Client: The target is a bacterial DUF4387 domain-containing protein: MRTVPLTELAAVIRSKNAGPYELTLDIIFKREADYLFLKEAGFFTRELFARLYGIAPDQVLNVVYFDPAAAVKATLVRPLVSGALGDTDIYGAQQHAPLLALQVPSPGSGS

The starting antibody Fv is: VH: QVQLVQSGAEVKKPGASVKVSCKASGYTFKYDAMHWVRQAPGQGLEWMGYIFPLLGRTKYNEKFKGKATMTSDTSASTAYMELSSLRSDDTAVYYCARQRLFETYFDYWGQGTTVTVSS VL: DIVMTQSPSTLSASVGDRVTITCKASQSIYKELAWYQQKPGKAPKLLISDATTLQSGVPSRFSGSGSGTEFTLTISSLQPDDFATYFCQQDLNSRSTFGQGTKLEIK

Co-folded model of the target and the binder:
Amino acid sequence: MRTVPLTELAAVIRSKNAGPYELTLDIIFKREADYLFLKEAGFFTRELFARLYGIAPDQVLNVVYFDPAAAVKATLVRPLVSGALGDTDIYGAQQHAPLLALQVPSPGSGS
Amino acid sequence: QVQLVQSGAEVKKPGASVKVSCKASGYTFKYDAMHWVRQAPGQGLEWMGYIFPLLGRTKYNEKFKGKATMTSDTSASTAYMELSSLRSDDTAVYYCARQRLFETYFDYWGQGTTVTVSS
Amino acid sequence: DIVMTQSPSTLSASVGDRVTITCKASQSIYKELAWYQQKPGKAPKLLISDATTLQSGVPSRFSGSGSGTEFTLTISSLQPDDFATYFCQQDLNSRSTFGQGTKLEIK
Repeated sequence: MRTVPLTELAAVIRSKNAGPYELTLDIIFKREADYLFLKEAGFFTRELFARLYGIAPDQVLNVVYFDPAAAVKATLVRPLVSGALGDTDIYGAQQHAPLLALQVPSPGSGS
Repeated sequence: QVQLVQSGAEVKKPGASVKVSCKASGYTFKYDAMHWVRQAPGQGLEWMGYIFPLLGRTKYNEKFKGKATMTSDTSASTAYMELSSLRSDDTAVYYCARQRLFETYFDYWGQGTTVTVSS
Repeated sequence: DIVMTQSPSTLSASVGDRVTITCKASQSIYKELAWYQQKPGKAPKLLISDATTLQSGVPSRFSGSGSGTEFTLTISSLQPDDFATYFCQQDLNSRSTFGQGTKLEIK
């Protein structure tokens, strides 16, 4: 199975705080075909996001596929770091940084 | 604060076309789907299709393929629906309705645009 | 298409009555059902999402129940403002269908 960076397929990769302890990650694909291939493969799972963020799978609250936007949302329990006031992002300046390095299967590699 | 304001009522003759607008405010227009729903006089609601403005992606109810064309202008936060080759049974109220990204329901609706087709 | 069938088509009731409107789906839609209220000359208004989730600003006398293929909207004590037409809706697979509507009339 050949892989490509998620960044080649995504029009948008973003994160948002969903309250003090929750983080949402949105991935909006450029092409519907790439989205549908990954959806049918079941590529985006609680286990995948848990592995990417170093958390337990039950700390990934949901993974949602949204066909009209060719988009996937994951909601995570946001990790907290000790000793700092205010927002403490365990991954530094970008809360979606683990997604920027993610490799995904190429479209058309079997049906 | 979310508001969908549609263009005014239209009276058309058979064979003409009409373009209905739906101007959105109070949210980030490009990230939410805009649906179109018609209601013929005394009838229920009929889903026509949607546009997702960020990518211009559309999906149509098969009944309206070739009849309806859905477009958007993200810079104007406005969705459009054009009906072609109008017939008398196209007489209805046409609504735009917002579906938030990742939701399965329509939380805000335009006030409706009455299109009357009479010979 | 997933066909949504509402019953009854028309319901006559008095202020203070408990009323129930039923919506049946031709196949399982899990909990992905919304209820709308529509008054004459007005756009539909969302009341309930995901079969049971009451929308902000909707009176607590409204409630929804069900999953799979059978769903109900209940008004526990009917008020004058509740006389309207009610629609159920599903959007599974990004292909919406509505029930035919239930007109709730004053007796």

Consultant: All the structures and effects I describe are computed predictions, untested by experiment.

Client: Numbering each chain sequentially, how does light-chain S94→G change binding?

Consultant: It leaves predicted binding as is, so the starting design remains the reference. In CDR-L3, serine rests against target P68, while glycine only grazes D67 and P68. Heavy-chain F52 trades target P68 for I28, and heavy-chain L55 settles against target K30, which may compensate.

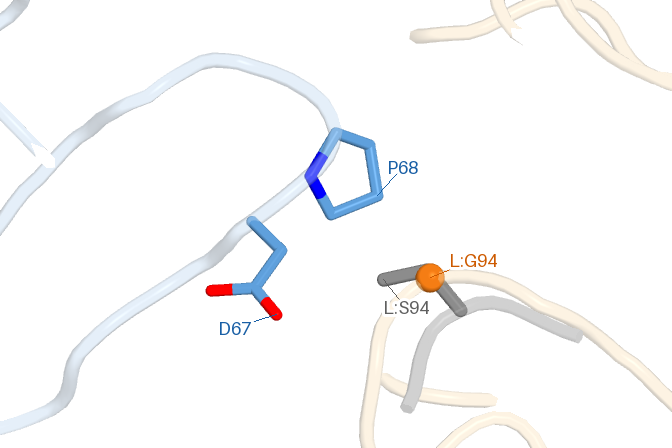
Light-chain S94→G, with the old side chain gray, the new residue orange, and target D67 and P68 blue. The close-ups each come from a single predicted structure, whose polar contacts are dashed; the text counts only contacts that most of the models share.

Client: Would heavy-chain Y31→S/L55→W bind better or worse than the reference?

Consultant: Worse, by prediction. Y31 in CDR-H1 lies against target I28, and L55 in CDR-H2 skims the surface around A11 and K30. The mutant has no reliable pose. Serine may lose hydrophobic contact, or tryptophan may be too bulky, but I cannot separate the two.

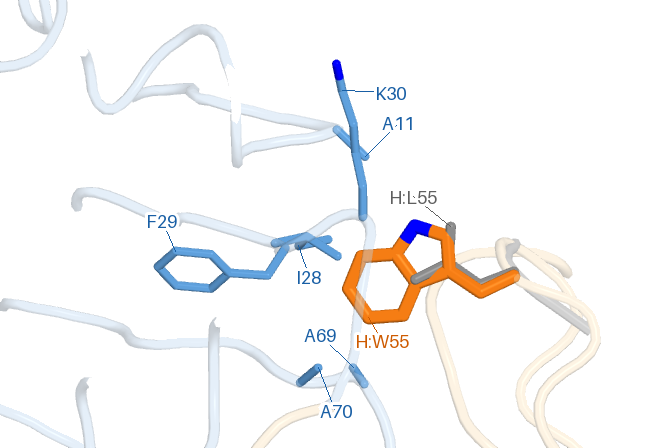
Heavy-chain L55→W, laid onto the reference pose near target A11, I28 and K30.

Client: Should I prioritize heavy-chain R57→T/L101→P?

Consultant: No, expected binding falls sharply. R57 in CDR-H2 meets target E32 and hydrogen-bonds to the backbone of P68 and A69, while L101 in CDR-H3 touches target F66. The mutant cannot be placed confidently. Threonine may be too short for those bonds, and proline may distort its loop.

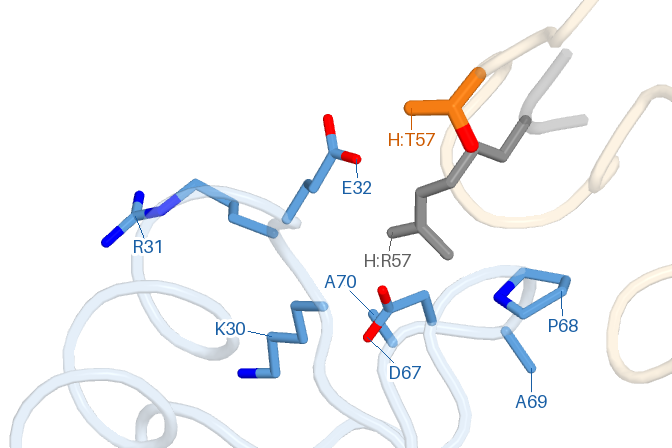
Heavy-chain R57→T near target E32, P68 and A69.

Client: What does heavy-chain R57→F do to binding?

Consultant: It boosts predicted binding greatly, and this mutant becomes the reference. The backbone hydrogen bonds go, but the ring lies against target R31, E32, A69 and A70. Heavy-chain F52 also gains target I28, and heavy-chain L55 gains target A11 and K30. A flat, nonpolar face probably suits the alanines and the carbon stems of the charged residues better than flexible arginine does.

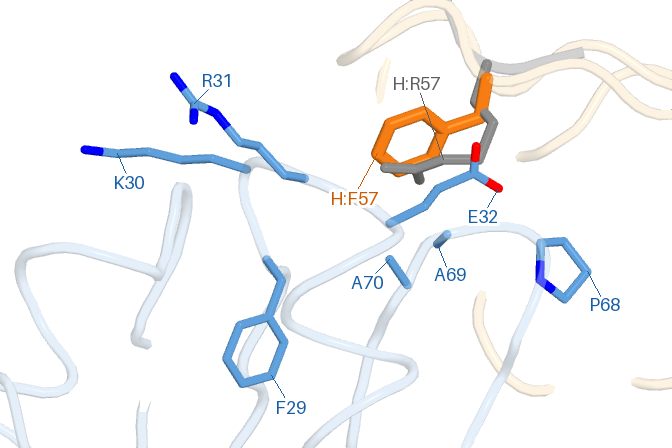
Heavy-chain R57→F beside target R31, E32, A69 and A70.

Client: Would heavy-chain F57→K bind better or worse?

Consultant: Far worse than the reference, as modelled. No dependable pose emerges, but lysine presumably cannot replace the ring's broad packing, even with acidic target E32 nearby.

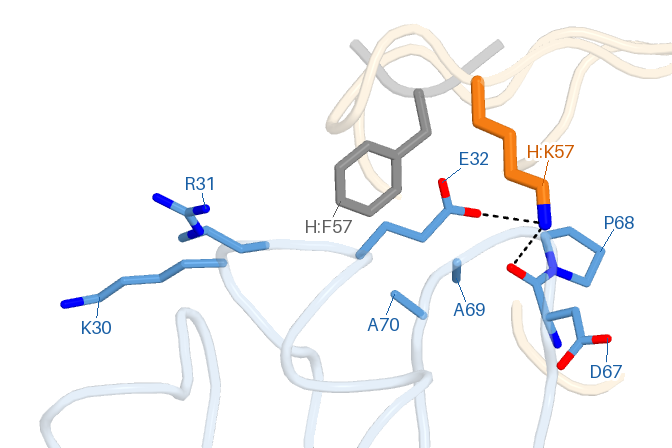
Heavy-chain F57→K near target R31, E32 and A69.

Client: Is heavy-chain F102→M worth prioritizing?

Consultant: No, predicted binding drops steeply. F102 in CDR-H3 sits on target strand residues D26, F66, A71, V72 and K73. Methionine's placement is uncertain. It is also hydrophobic, so the ring's shape and rigidity seem to matter.

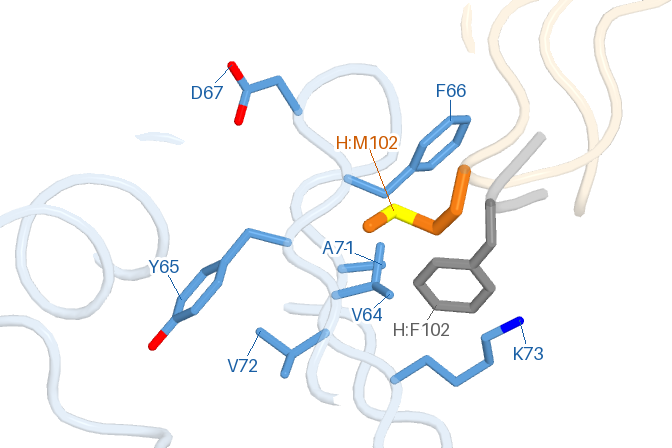
Heavy-chain F102→M, laid onto the reference pose by target F66, A71, V72 and K73.

Client: How does heavy-chain Y31→D/L55→K change binding?

Consultant: It erodes computed binding severely. Aspartate loses tyrosine's contact with target I28, and lysine only brushes target F29 and K30, where leucine packs against A11 and K30. The pose shifts, adding contacts that include a salt bridge from heavy-chain K59 to target D67, but pulling heavy-chain F52 and L54 off I28. The new contacts apparently cannot repay the lost hydrophobic packing.

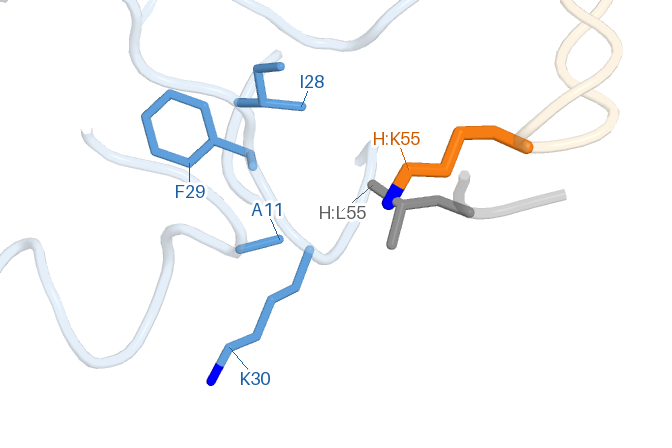
Heavy-chain L55→K near target A11, F29 and K30.

Client: Is heavy-chain Y31→E/F57→W better or worse than the reference?

Consultant: Far worse in the predictions, with no trustworthy pose. Glutamate would put charge beside nonpolar target I28, and tryptophan may overfill phenylalanine's site by target A69 and A70. Either could be responsible.

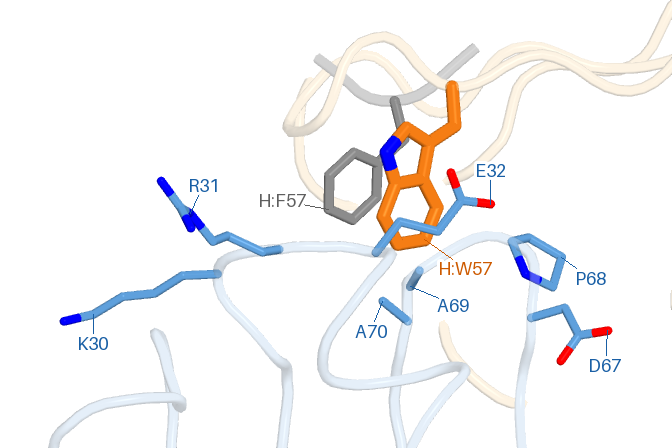
Heavy-chain F57→W near target E32, A69 and A70.

Client: Should I favor heavy-chain Q99→I/L101→M when choosing what to make?

Consultant: No, modelled binding falls a long way. Both original CDR-H3 residues touch target F66. Methionine keeps that contact and adds target I28 and A69, but isoleucine makes no lasting contact. Losing glutamine may outweigh the extra reach, though neither mutation is isolated.

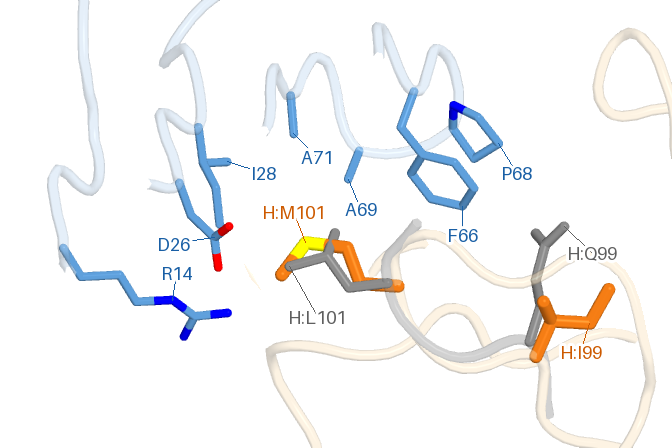
Heavy-chain Q99→I/L101→M near target I28, F66 and A69.

Client: Briefly, what does heavy-chain F52→I do?

Consultant: It greatly weakens predicted binding. F52 in CDR-H2 spans target I28, P68 and A69. The mutant's pose is unresolved, but a smaller, branched side chain probably cannot bridge them.

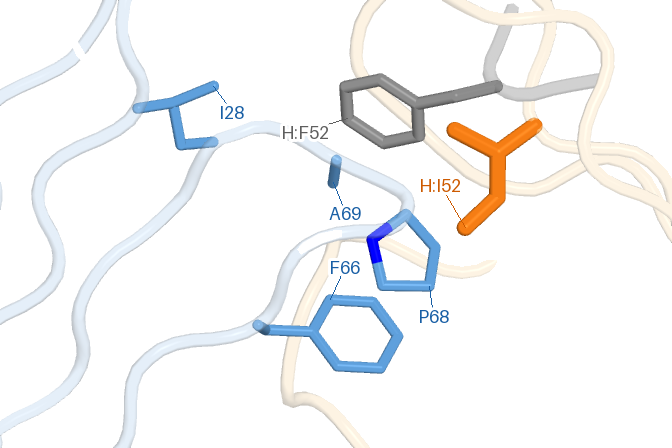
Heavy-chain F52→I near target I28, P68 and A69.

Client: Would heavy-chain Y50→F bind better or worse?

Consultant: It is expected to bind far worse. Y50 in CDR-H2 leans on target P68, and the mutant has no convincing pose. Only a hydroxyl is removed, and the contacts do not explain why it matters so much.

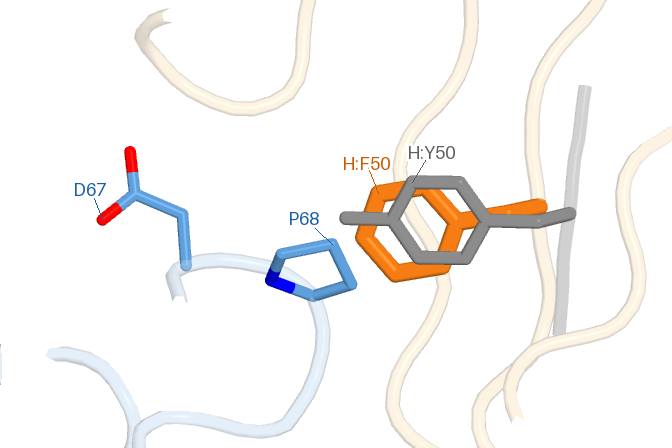
Heavy-chain Y50→F beside target D67 and P68.

Client: Should I prioritize heavy-chain K30→A/light-chain L33→F?

Consultant: Yes, predicted binding rises, and both mutations enter the reference. Neither position, in CDR-H1 and CDR-L1 respectively, touches the target consistently before or after, so contacts leave the gain unexplained.

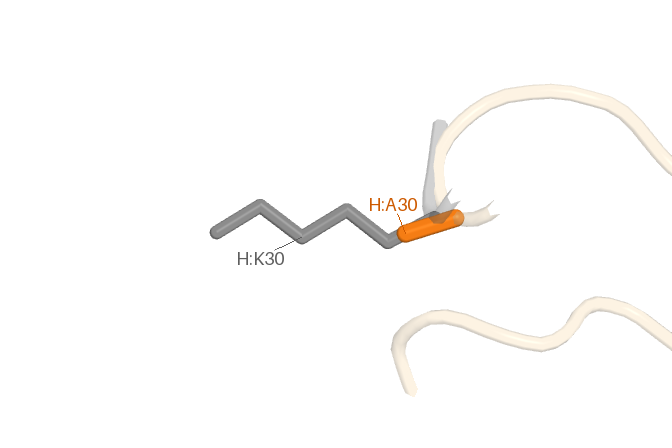
Heavy-chain K30→A, with no target residue close enough to draw.

Client: How does light-chain E32→K change binding?

Consultant: It boosts computed binding and is carried forward. Neither side chain at this CDR-L1 position holds a target contact. Reversing the charge might help at longer range, but that is conjecture.

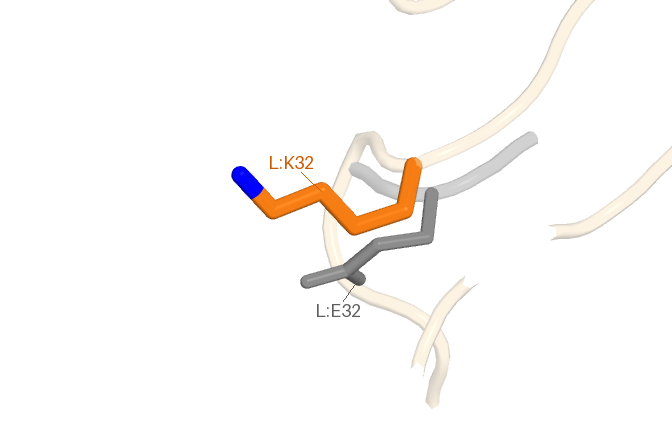
Light-chain E32→K, with no target residue near enough to show.

Client: On this reference, would heavy-chain F52→I be better or worse?

Consultant: Again far worse, by prediction, and without a reliable pose. The ring's reach across target I28, P68 and A69 appears important in this background too.

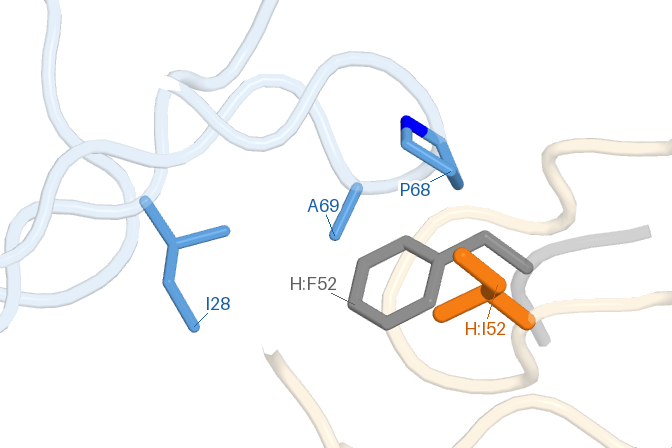
Heavy-chain F52→I beside target I28, P68 and A69.

Client: Does light-chain I29→V deserve priority?

Consultant: Not particularly; expected binding is about the same, and the reference stays. Neither residue in CDR-L1 engages the target steadily, so trimming one carbon seems harmless.

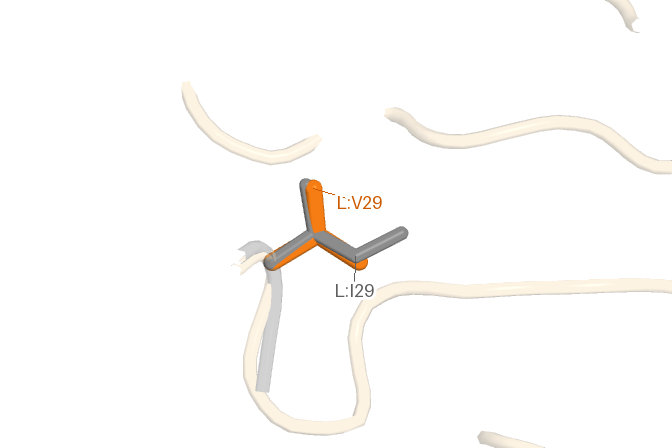
Light-chain I29→V, with no target residue within drawing range.

Client: What does heavy-chain F57→S do to binding?

Consultant: It erodes predicted binding severely. The ring covers target K30, R31, E32, A69 and A70, whereas serine just grazes P68, and heavy-chain L55 loses target A11. Serine is probably too small to cover this patch.

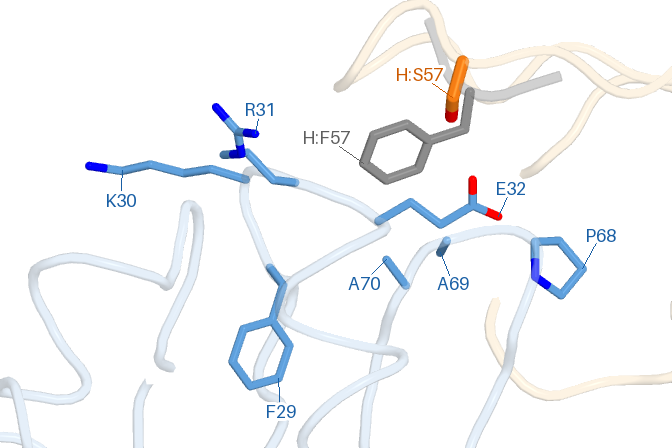
Heavy-chain F57→S near target R31, E32, P68 and A69.

Client: Would heavy-chain A33→V/light-chain S94→G bind better or worse?

Consultant: Better, as modelled, and both mutations are kept. In CDR-H1, alanine hardly reaches target P68, while valine presses against F66 and P68. Light-chain G94 and heavy-chain F52 both give up packing on P68. Since S94→G alone is neutral in the starting design, valine filling a gap is the likelier cause, though it is not isolated here.

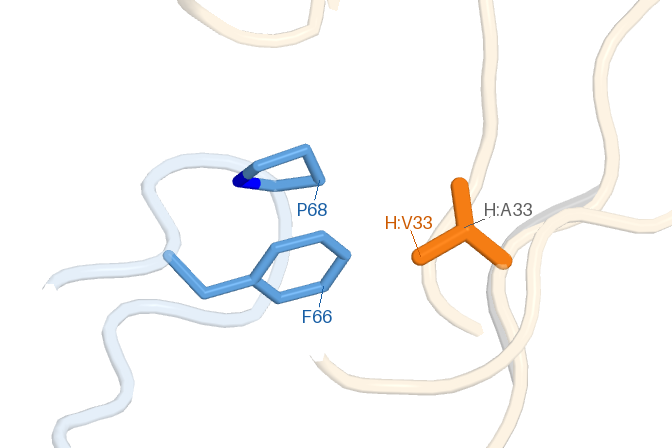
Heavy-chain A33→V beside target F66 and P68.

Client: Which design is best overall?

Consultant: The one with heavy-chain K30→A/A33→V/R57→F and light-chain E32→K/L33→F/S94→G. It has a confidently modelled interface and is predicted to bind far better than the start: VH: QVQLVQSGAEVKKPGASVKVSCKASGYTFAYDVMHWVRQAPGQGLEWMGYIFPLLGFTKYNEKFKGKATMTSDTSASTAYMELSSLRSDDTAVYYCARQRLFETYFDYWGQGTTVTVSS VL: DIVMTQSPSTLSASVGDRVTITCKASQSIYKKFAWYQQKPGKAPKLLISDATTLQSGVPSRFSGSGSGTEFTLTISSLQPDDFATYFCQQDLNGRSTFGQGTKLEIK

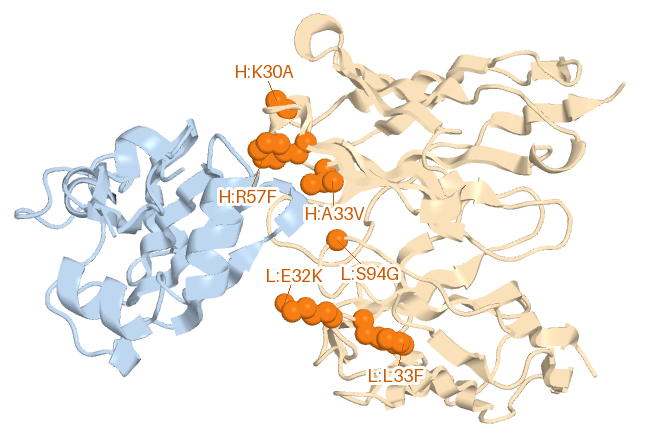
The whole final complex, with the target pale blue, the binder pale orange and side chains that differ from the start as orange spheres.

Client: What does this target want from a binder?

Consultant: The predictions favor a largely aromatic, nonpolar heavy-chain surface over target I28, F66, P68 and A69. Phenylalanine is preferred at three heavy-chain positions: 57 against target K30 to E32, A69 and A70; 52 across target I28 and A69; and 102 on the strands around target F66 and A71. Heavy-chain 50 favors tyrosine, hydroxyl included, beside target P68.

With less certainty, because the evidence comes from paired mutations, they favor heavy-chain Y31 on target R14 and I28, L55 on target A11, and V33, Q99 and L101 around target F66. Away from direct contact, they favor light-chain K32, and heavy-chain A30 together with light-chain F33.

They argue against replacing the interface rings with smaller or flexible side chains, even hydrophobic ones, and against adding charge where the heavy chain packs against the target.